# Side-chain swaps in an antibody Fv directed at an L7ae-like protein

A loop aspartate, lying just ahead of a tyrosine-bearing helix, marked the site examined on the 50S ribosomal protein L7ae-like protein from Eubacteriales. All structures and effects on binding were computed, not measured.

Target sequence: MTDELVSLIKSSDKVVGTKQVIKAIMDGTLRCVIVSDDADGYMVDKVEKAAKSANVKVYHTASMVELGKVCGIEVAALTAGIKK

Starting Fv: VH: DVQLQESGPSLVKPSQTLSLTCSVTGDSITRNQWSWIRKFPGNRLEYMGYVDVDGDIYYNPSLKSRISITRDTSKNQYYLDLNSVTTEDTATYYCANRQGEYWGQGTLVTVSA VL: DIVLTQSPATLSVTPGNSVSLSCRASQSISRYLHWYQQKSHESPRLLIKYKNKLASGIPSRFSGSGSGTDFTLSINSVETEDFGMYFCQQNYSQNATFGGGTKLEIK

A model of the two together, with the target as the first chain:
Amino acid sequence: MTDELVSLIKSSDKVVGTKQVIKAIMDGTLRCVIVSDDADGYMVDKVEKAAKSANVKVYHTASMVELGKVCGIEVAALTAGIKK
Amino acid sequence: DVQLQESGPSLVKPSQTLSLTCSVTGDSITRNQWSWIRKFPGNRLEYMGYVDVDGDIYYNPSLKSRISITRDTSKNQYYLDLNSVTTEDTATYYCANRQGEYWGQGTLVTVSA
Amino acid sequence: DIVLTQSPATLSVTPGNSVSLSCRASQSISRYLHWYQQKSHESPRLLIKYKNKLASGIPSRFSGSGSGTDFTLSINSVETEDFGMYFCQQNYSQNATFGGGTKLEIK
């Protein structure tokens, strides 16, 4: 994960969790989404499909544990959305 | 280091409930997805289900009517209950994280009258 | 359910030779195919994750390759410690599944 992306995540309002991220994509409230590569394929595909349909940029990171830490939460994060 | 340990009875009678505990040390149970997997005689593996990081549960559809997976974050443990067992449920039961990085040693459970 | 078909069921090899094990998925699973080794009386050991990524602590003689439905585990110069069962597993679907396994045995 690039230093720029880490900085963006830490400095922004976030939505975490598959259901919440997909809802926020559909609501048009996100500037981008991040997915963890160690999440299940069905979840990654679902987020990517929704984001593509809504023209939302998708970033990938290697670890759900790392994404959770960068988001400042005590649980792993399979996906996160950055609010506009 | 993350370590997993299965515990529970090694012999269960038909029609009873098989109950197992997985104790997790070395990390918080909320930082991973945690699975139950079993290996039948004849080296066939079956993924039984998992608990997600937020506590949501998924069950293998073939077991959904009989299986329950729960967790206790205060004890750092998660559990398997398999109801109405038959001799076909005789297997070695493993706990593991969903990514397959950490496995317990496995516990053989025999279902016999 | 996504069915994983492993072949061959049994593979006999002389130590020092190289082998390839096949896993075929009933539908595309992208990169979400993992390989495990299981020796007698041991728990499964993750070898390859996400088609071609070597797991931590695994010797480089193991490698993985493939496409969305056809996957291969390669063992270059088999060592005596490599004999045992090999399983593929997918987590493309929420209902993860295993292949039937390949037994690697000494010739």

Numbering is sequential along each chain. Binder residues carry H: (heavy) or L: (light), and target residues have no prefix. Each step was made on the template, the best design up to that point.

Initially, H:Arg98 formed a salt bridge with that aspartate, Asp40, while CDR-L3 met Asp40 and the helix residues Gly41, Tyr42 and Asp45. CDR-H1 and CDR-H2 rested against Met64, Glu74 and Leu78.

## 1. H:Gln99Arg and L:Tyr92Ser

The H:Gln99Arg, L:Tyr92Ser variant was expected to bind less tightly than the template. H:Gln99 in CDR-H3 had hydrogen-bonded to the Asp38 backbone, and L:Tyr92 in CDR-L3 had engaged Gly41, Tyr42 and Asp45. The variant could not be placed reliably, so its contacts remained unknown.

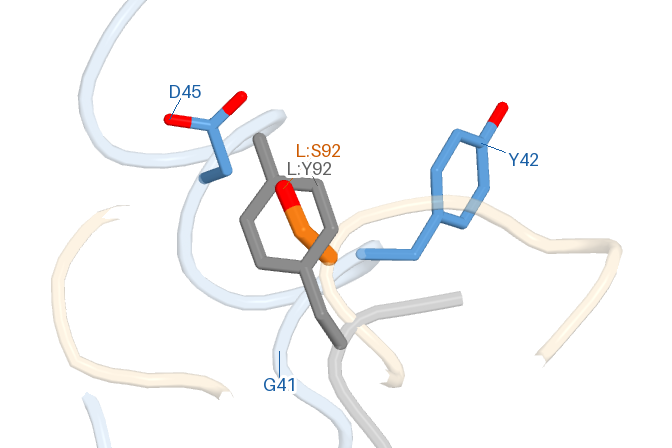
L:Tyr92Ser beside Gly41, Tyr42 and Asp45, with the old side chain gray, the new one orange and target residues blue. The close-ups each come from a single predicted structure, whose polar contacts are dashed; a bond that most other predictions lack is treated as absent in the text.

## 2. H:Arg31Asn

Set against the template, the H:Arg31Asn variant was the weaker predicted binder. The CDR-H1 arginine had leaned on Glu74, whereas asparagine only grazed Val65 and the Glu74–Ala76 loop. In this setting, the shorter side chain apparently could not replace the lost packing.

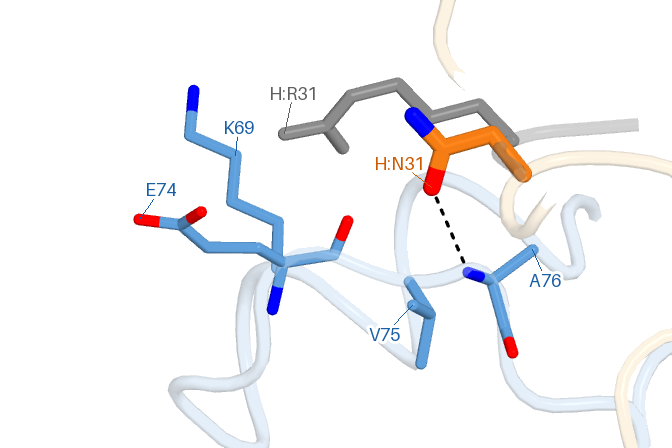
H:Arg31Asn with Lys69, Glu74, Val75 and Ala76.

## 3. H:Asp54Glu

H:Asp54Glu yielded a binder predicted to grip the target more firmly, and it became the template. The CDR-H2 aspartate had made no lasting contact. Glutamate lay against Gly17 and Leu78 and hydrogen-bonded to both the backbone and side chain of Thr18, suggesting that one extra methylene brought the carboxylate within reach.

Elsewhere, H:Tyr50 gained a hydrogen bond to Asp40 and L:Arg31 one to the Asp37 backbone, while L:Tyr50 lost its bond to the Asp38 backbone.

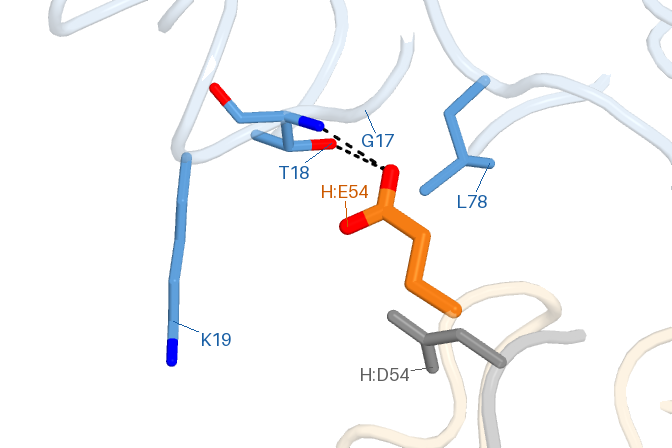
H:Asp54Glu with Gly17, Thr18, Lys19 and Leu78.

## 4. H:Tyr50Asp, H:Arg98Lys and L:Ser93Asn

Against H:Tyr50Asp, H:Arg98Lys and L:Ser93Asn together, the predicted advantage went to the template. Lysine preserved the Asp40 salt bridge, and L:93 stayed marginal. Aspartate at H:50, however, lost the tyrosine's hydrogen bond to Asp40, and packing on Met64 and Asp45 lapsed elsewhere. Trading a hydrogen-bond donor for an acid near Asp40 was a plausible cause, though it was not isolated.

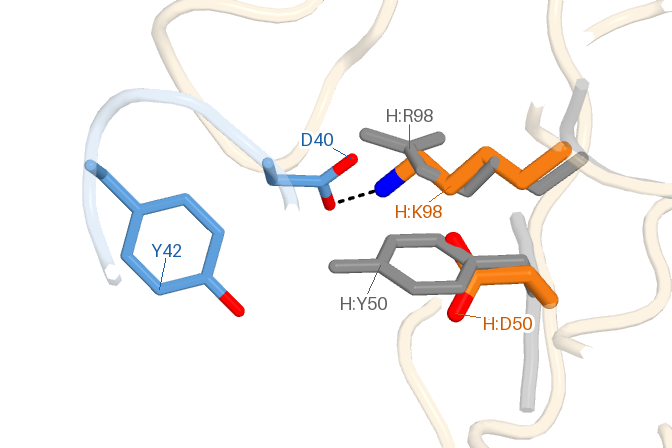
H:Arg98Lys and H:Tyr50Asp with Asp40 and Tyr42.

## 5. H:Gln33Asn and H:Arg98His

When H:Gln33Asn and H:Arg98His were introduced, the modelled complex was about as tight as before, and the template was retained. Shortening H:33 in CDR-H1 reduced its packing on Met64 to a glancing contact. Histidine still lay against Asp40, with a hydrogen bond replacing the salt bridge, which suggested that an ion pair was dispensable there.

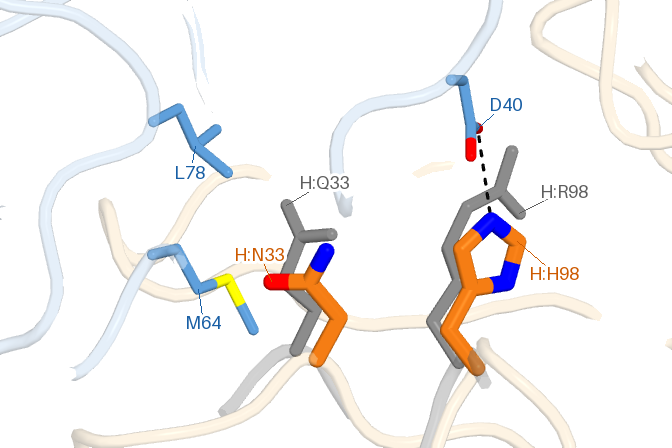
H:Gln33Asn and H:Arg98His with Asp40, Met64 and Leu78.

## 6. L:Tyr92Ile

The L:Tyr92Ile variant was expected to bind less tightly than the template. Isoleucine kept the main-chain hydrogen bond with Tyr42 and still touched Asp45, but gave up the Gly41 packing and the hydrogen bond to Asp45. The H:Glu54 bond to the Thr18 side chain and the L:Asn91 bond to Asp40 also disappeared, although H:Asp56 gained a salt bridge with Lys19. A flat ring with a hydroxyl probably suited this helix better than a branched hydrocarbon.

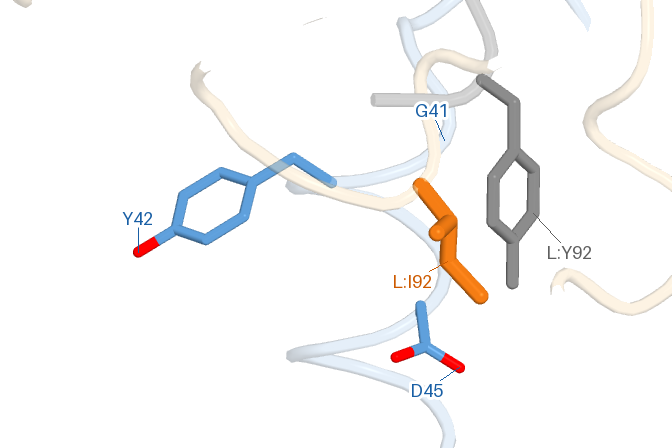
L:Tyr92Ile with Gly41, Tyr42 and Asp45.

## 7. H:Gln99Gly and L:Ser93Asn

H:Gln99Gly with L:Ser93Asn gave a binder whose computed grip was less firm than the template's. Glycine had no side chain to bond to the Asp38 backbone, and L:Asn91 lost its hydrogen bond to Asp40. Because L:93 merely brushed Asp40 and Tyr42 in either form, the missing glutamine seemed the likelier cause, but neither swap was tried alone.

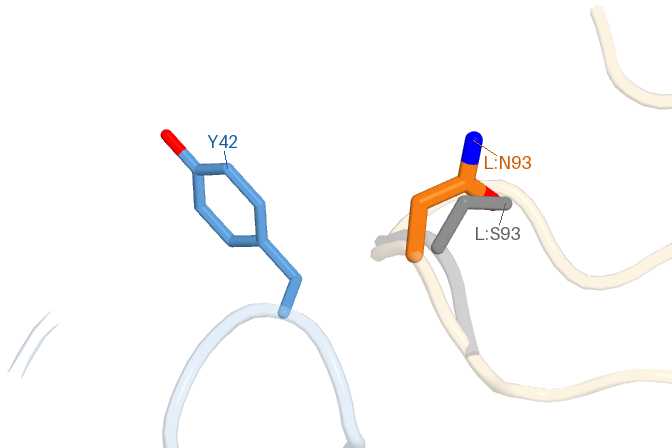
L:Ser93Asn beside Tyr42.

## 8. H:Gln33Asn

The H:Gln33Asn variant and the template were predicted to bind about equally, so the swap was not adopted here. As in step 5, asparagine only skimmed Met64, where glutamine had packed. That contact appeared to contribute little.

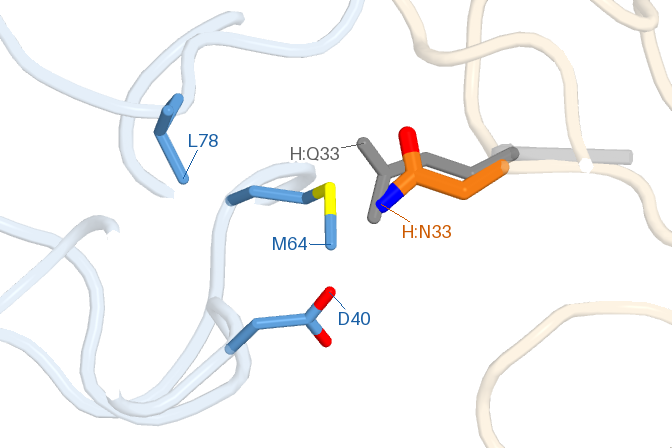
H:Gln33Asn with Asp40, Met64 and Leu78.

## 9. H:Asp52Leu and L:Gln94Glu

With H:Asp52Leu and L:Gln94Glu, the predicted advantage went to the variant, which became the template. H:52 in CDR-H2 exchanged a faint contact with Leu78 for one with Tyr42. L:Glu94 in CDR-L3 stayed against Tyr42 but lacked the glutamine's hydrogen bond, and H:Val53 came away from Leu78. These contacts did not explain the gain.

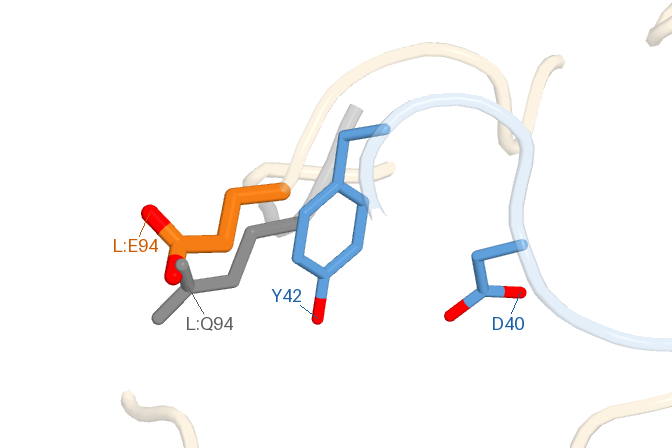
L:Gln94Glu with Asp40 and Tyr42.

## 10. H:Glu54Asp, L:Tyr50Lys and L:Tyr92His

When H:Glu54Asp, L:Tyr50Lys and L:Tyr92His were introduced, the modelled complex was weaker than the template's. Aspartate at H:54 let go of Gly17 and Thr18, and histidine at L:92 retained only the main-chain bond with Tyr42. In CDR-L2, lysine replaced a loosely engaged tyrosine and met Asp37 through packing, a salt bridge and a bond to its backbone. Those additions apparently did not offset the losses.

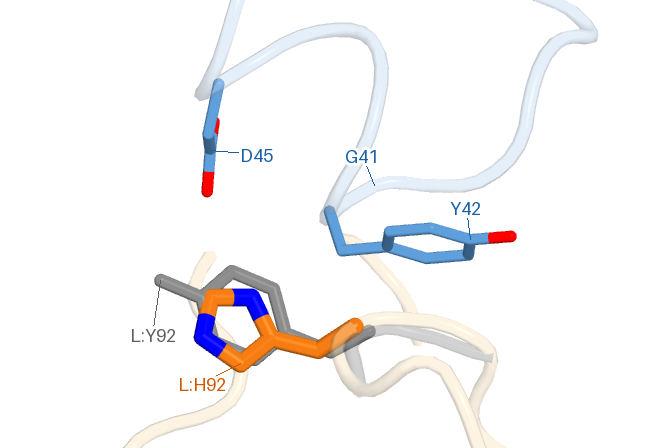
L:Tyr92His with Gly41, Tyr42 and Asp45.

## 11. H:Arg98His

The H:Arg98His variant was expected to bind more tightly than the template and replaced it. By now arginine offered Asp40 only a salt bridge, whereas histidine both hydrogen-bonded to it and packed against it. H:Leu52 also reached Met43. The arginine replaced in step 5 had still packed on Asp40, which may explain why histidine brought no evident gain then.

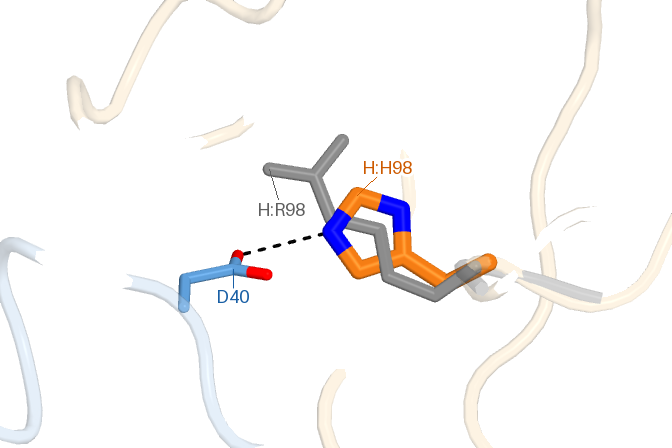
H:Arg98His beside Asp40.

## 12. L:Ile29Val

L:Ile29Val yielded a binder predicted to grip about as firmly as the template, which was retained. Neither side chain at this CDR-L1 position engaged the target consistently. The contact between H:Leu52 and Met43 was lost at no apparent cost.

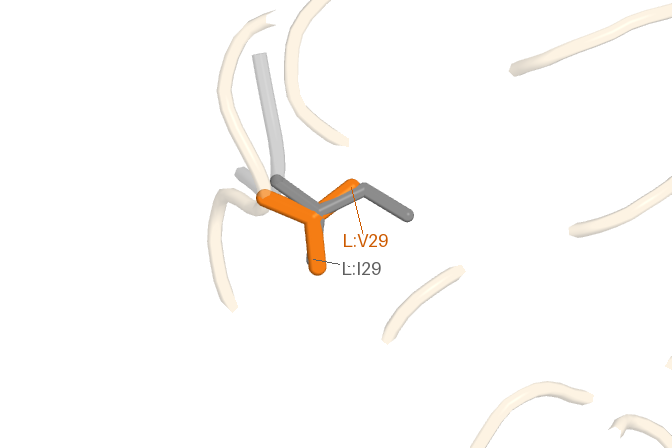
L:Ile29Val, with no target residue near enough to be drawn.

## 13. H:Arg31Asn, H:Gln33Asn and H:Ile57Thr

Compared with the template, the H:Arg31Asn, H:Gln33Asn, H:Ile57Thr variant was the tighter predicted binder, and all three swaps were carried forward. H:Arg31 had come to lie near the like-charged Lys69, and asparagine instead settled against Val65. H:Asn33 made only light contacts, and H:57 had no steady partner before or after. H:Leu52, H:Val53 and H:Glu54 all closed onto Leu78, while some packing on Met43, Met64 and Asp40 was lost.

Relief of charge repulsion may explain the contrast with step 2, where the arginine had rested on Glu74, but the gain could not be assigned to one swap.

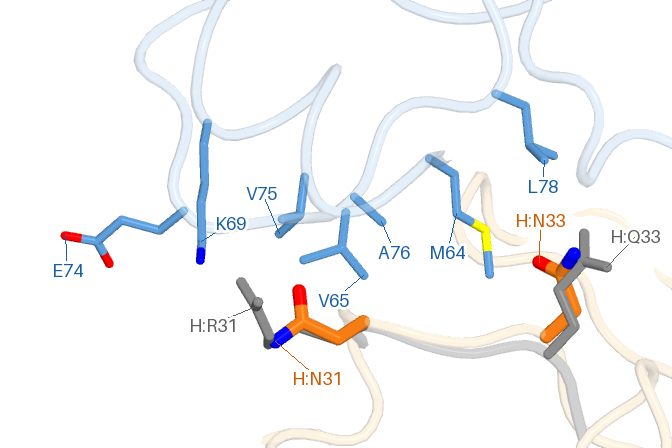
H:Arg31Asn and H:Gln33Asn with Met64, Val65, Lys69, Glu74 and Leu78.

## 14. H:Asn33Asp, H:Asp56Glu and L:Glu94Thr

Against H:Asn33Asp, H:Asp56Glu and L:Glu94Thr, the template held a large predicted advantage. In the template, H:Asp56 paired with Lys19, and L:Glu94 paired with Lys46 while lying against Tyr42. No dependable structure emerged for the variant, so disturbed salt bridges and a new charge beside the nonpolar Met64 and Leu78 remained only possible explanations.

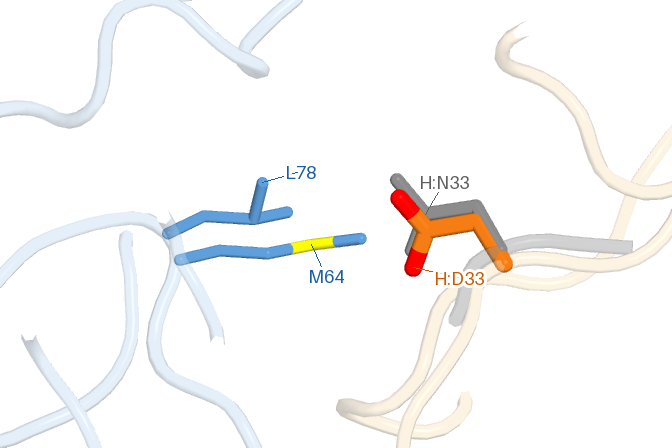
H:Asn33Asp, laid onto the template's pose, with Met64 and Leu78.

## 15. H:Glu54Arg and L:Tyr92Lys

When H:Glu54Arg and L:Tyr92Lys were introduced, the modelled complex was far weaker than the template's. Arginine touched only Gly17, probably because it could not accept hydrogen bonds from Thr18 as glutamate had. Lysine kept the main-chain bond with Tyr42 and formed a salt bridge with Asp45, but lost the ring's packing. The L:Glu94–Lys46 pair also broke, and packing on Val65 and Leu78 diminished.

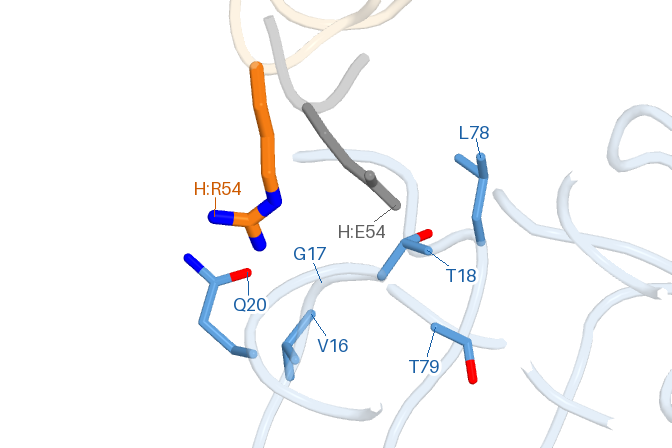
H:Glu54Arg with Val16, Gly17, Thr18, Gln20, Leu78 and Thr79.

## The best design and the target's preferences

The step 13 design was the best overall and was predicted to bind far better than the starting Fv. It carried H:Arg31Asn, H:Gln33Asn, H:Asp52Leu, H:Asp54Glu, H:Ile57Thr, H:Arg98His and L:Gln94Glu, and its interface was modelled with confidence.

Final Fv: VH: DVQLQESGPSLVKPSQTLSLTCSVTGDSITNNNWSWIRKFPGNRLEYMGYVLVEGDTYYNPSLKSRISITRDTSKNQYYLDLNSVTTEDTATYYCANHQGEYWGQGTLVTVSA VL: DIVLTQSPATLSVTPGNSVSLSCRASQSISRYLHWYQQKSHESPRLLIKYKNKLASGIPSRFSGSGSGTDFTLSINSVETEDFGMYFCQQNYSENATFGGGTKLEIK

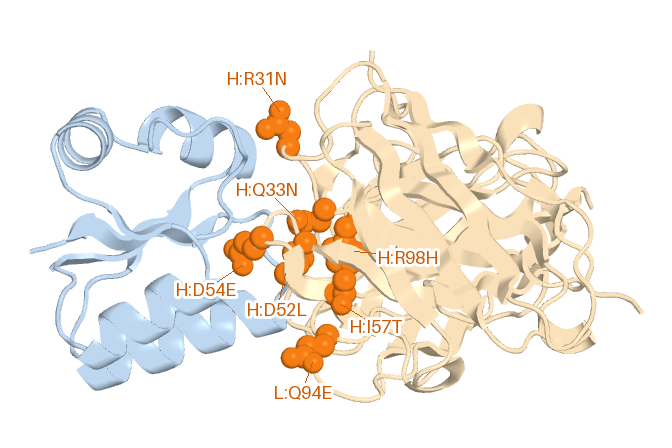
The whole final complex, with the target pale blue, the binder pale orange and side chains that differ from the start as orange spheres.

The predictions favored hydrogen-bond donors around the acidic loop: H:Tyr50, H:His98 and L:Asn91 at Asp40, and H:Gln99 at Asp38. They also favored glutamate at H:54, long enough to reach Thr18, and tyrosine at L:92, covering Gly41 and bonding to Asp45. With less direct support, the best model placed nonpolar H:Leu52 and H:Val53 on Leu78, and acidic H:Asp56 and L:Glu94 opposite Lys19 and Lys46. The preference at H:31 depended on its surroundings, while H:33 accepted either amide.

The predictions argued against replacing L:Tyr92, shortening H:54 or reversing its charge, and removing the donors at H:50 or H:99, although several of these swaps were seen only in combination. New salt bridges did not rescue variants that had given up close packing and well-placed hydrogen bonds.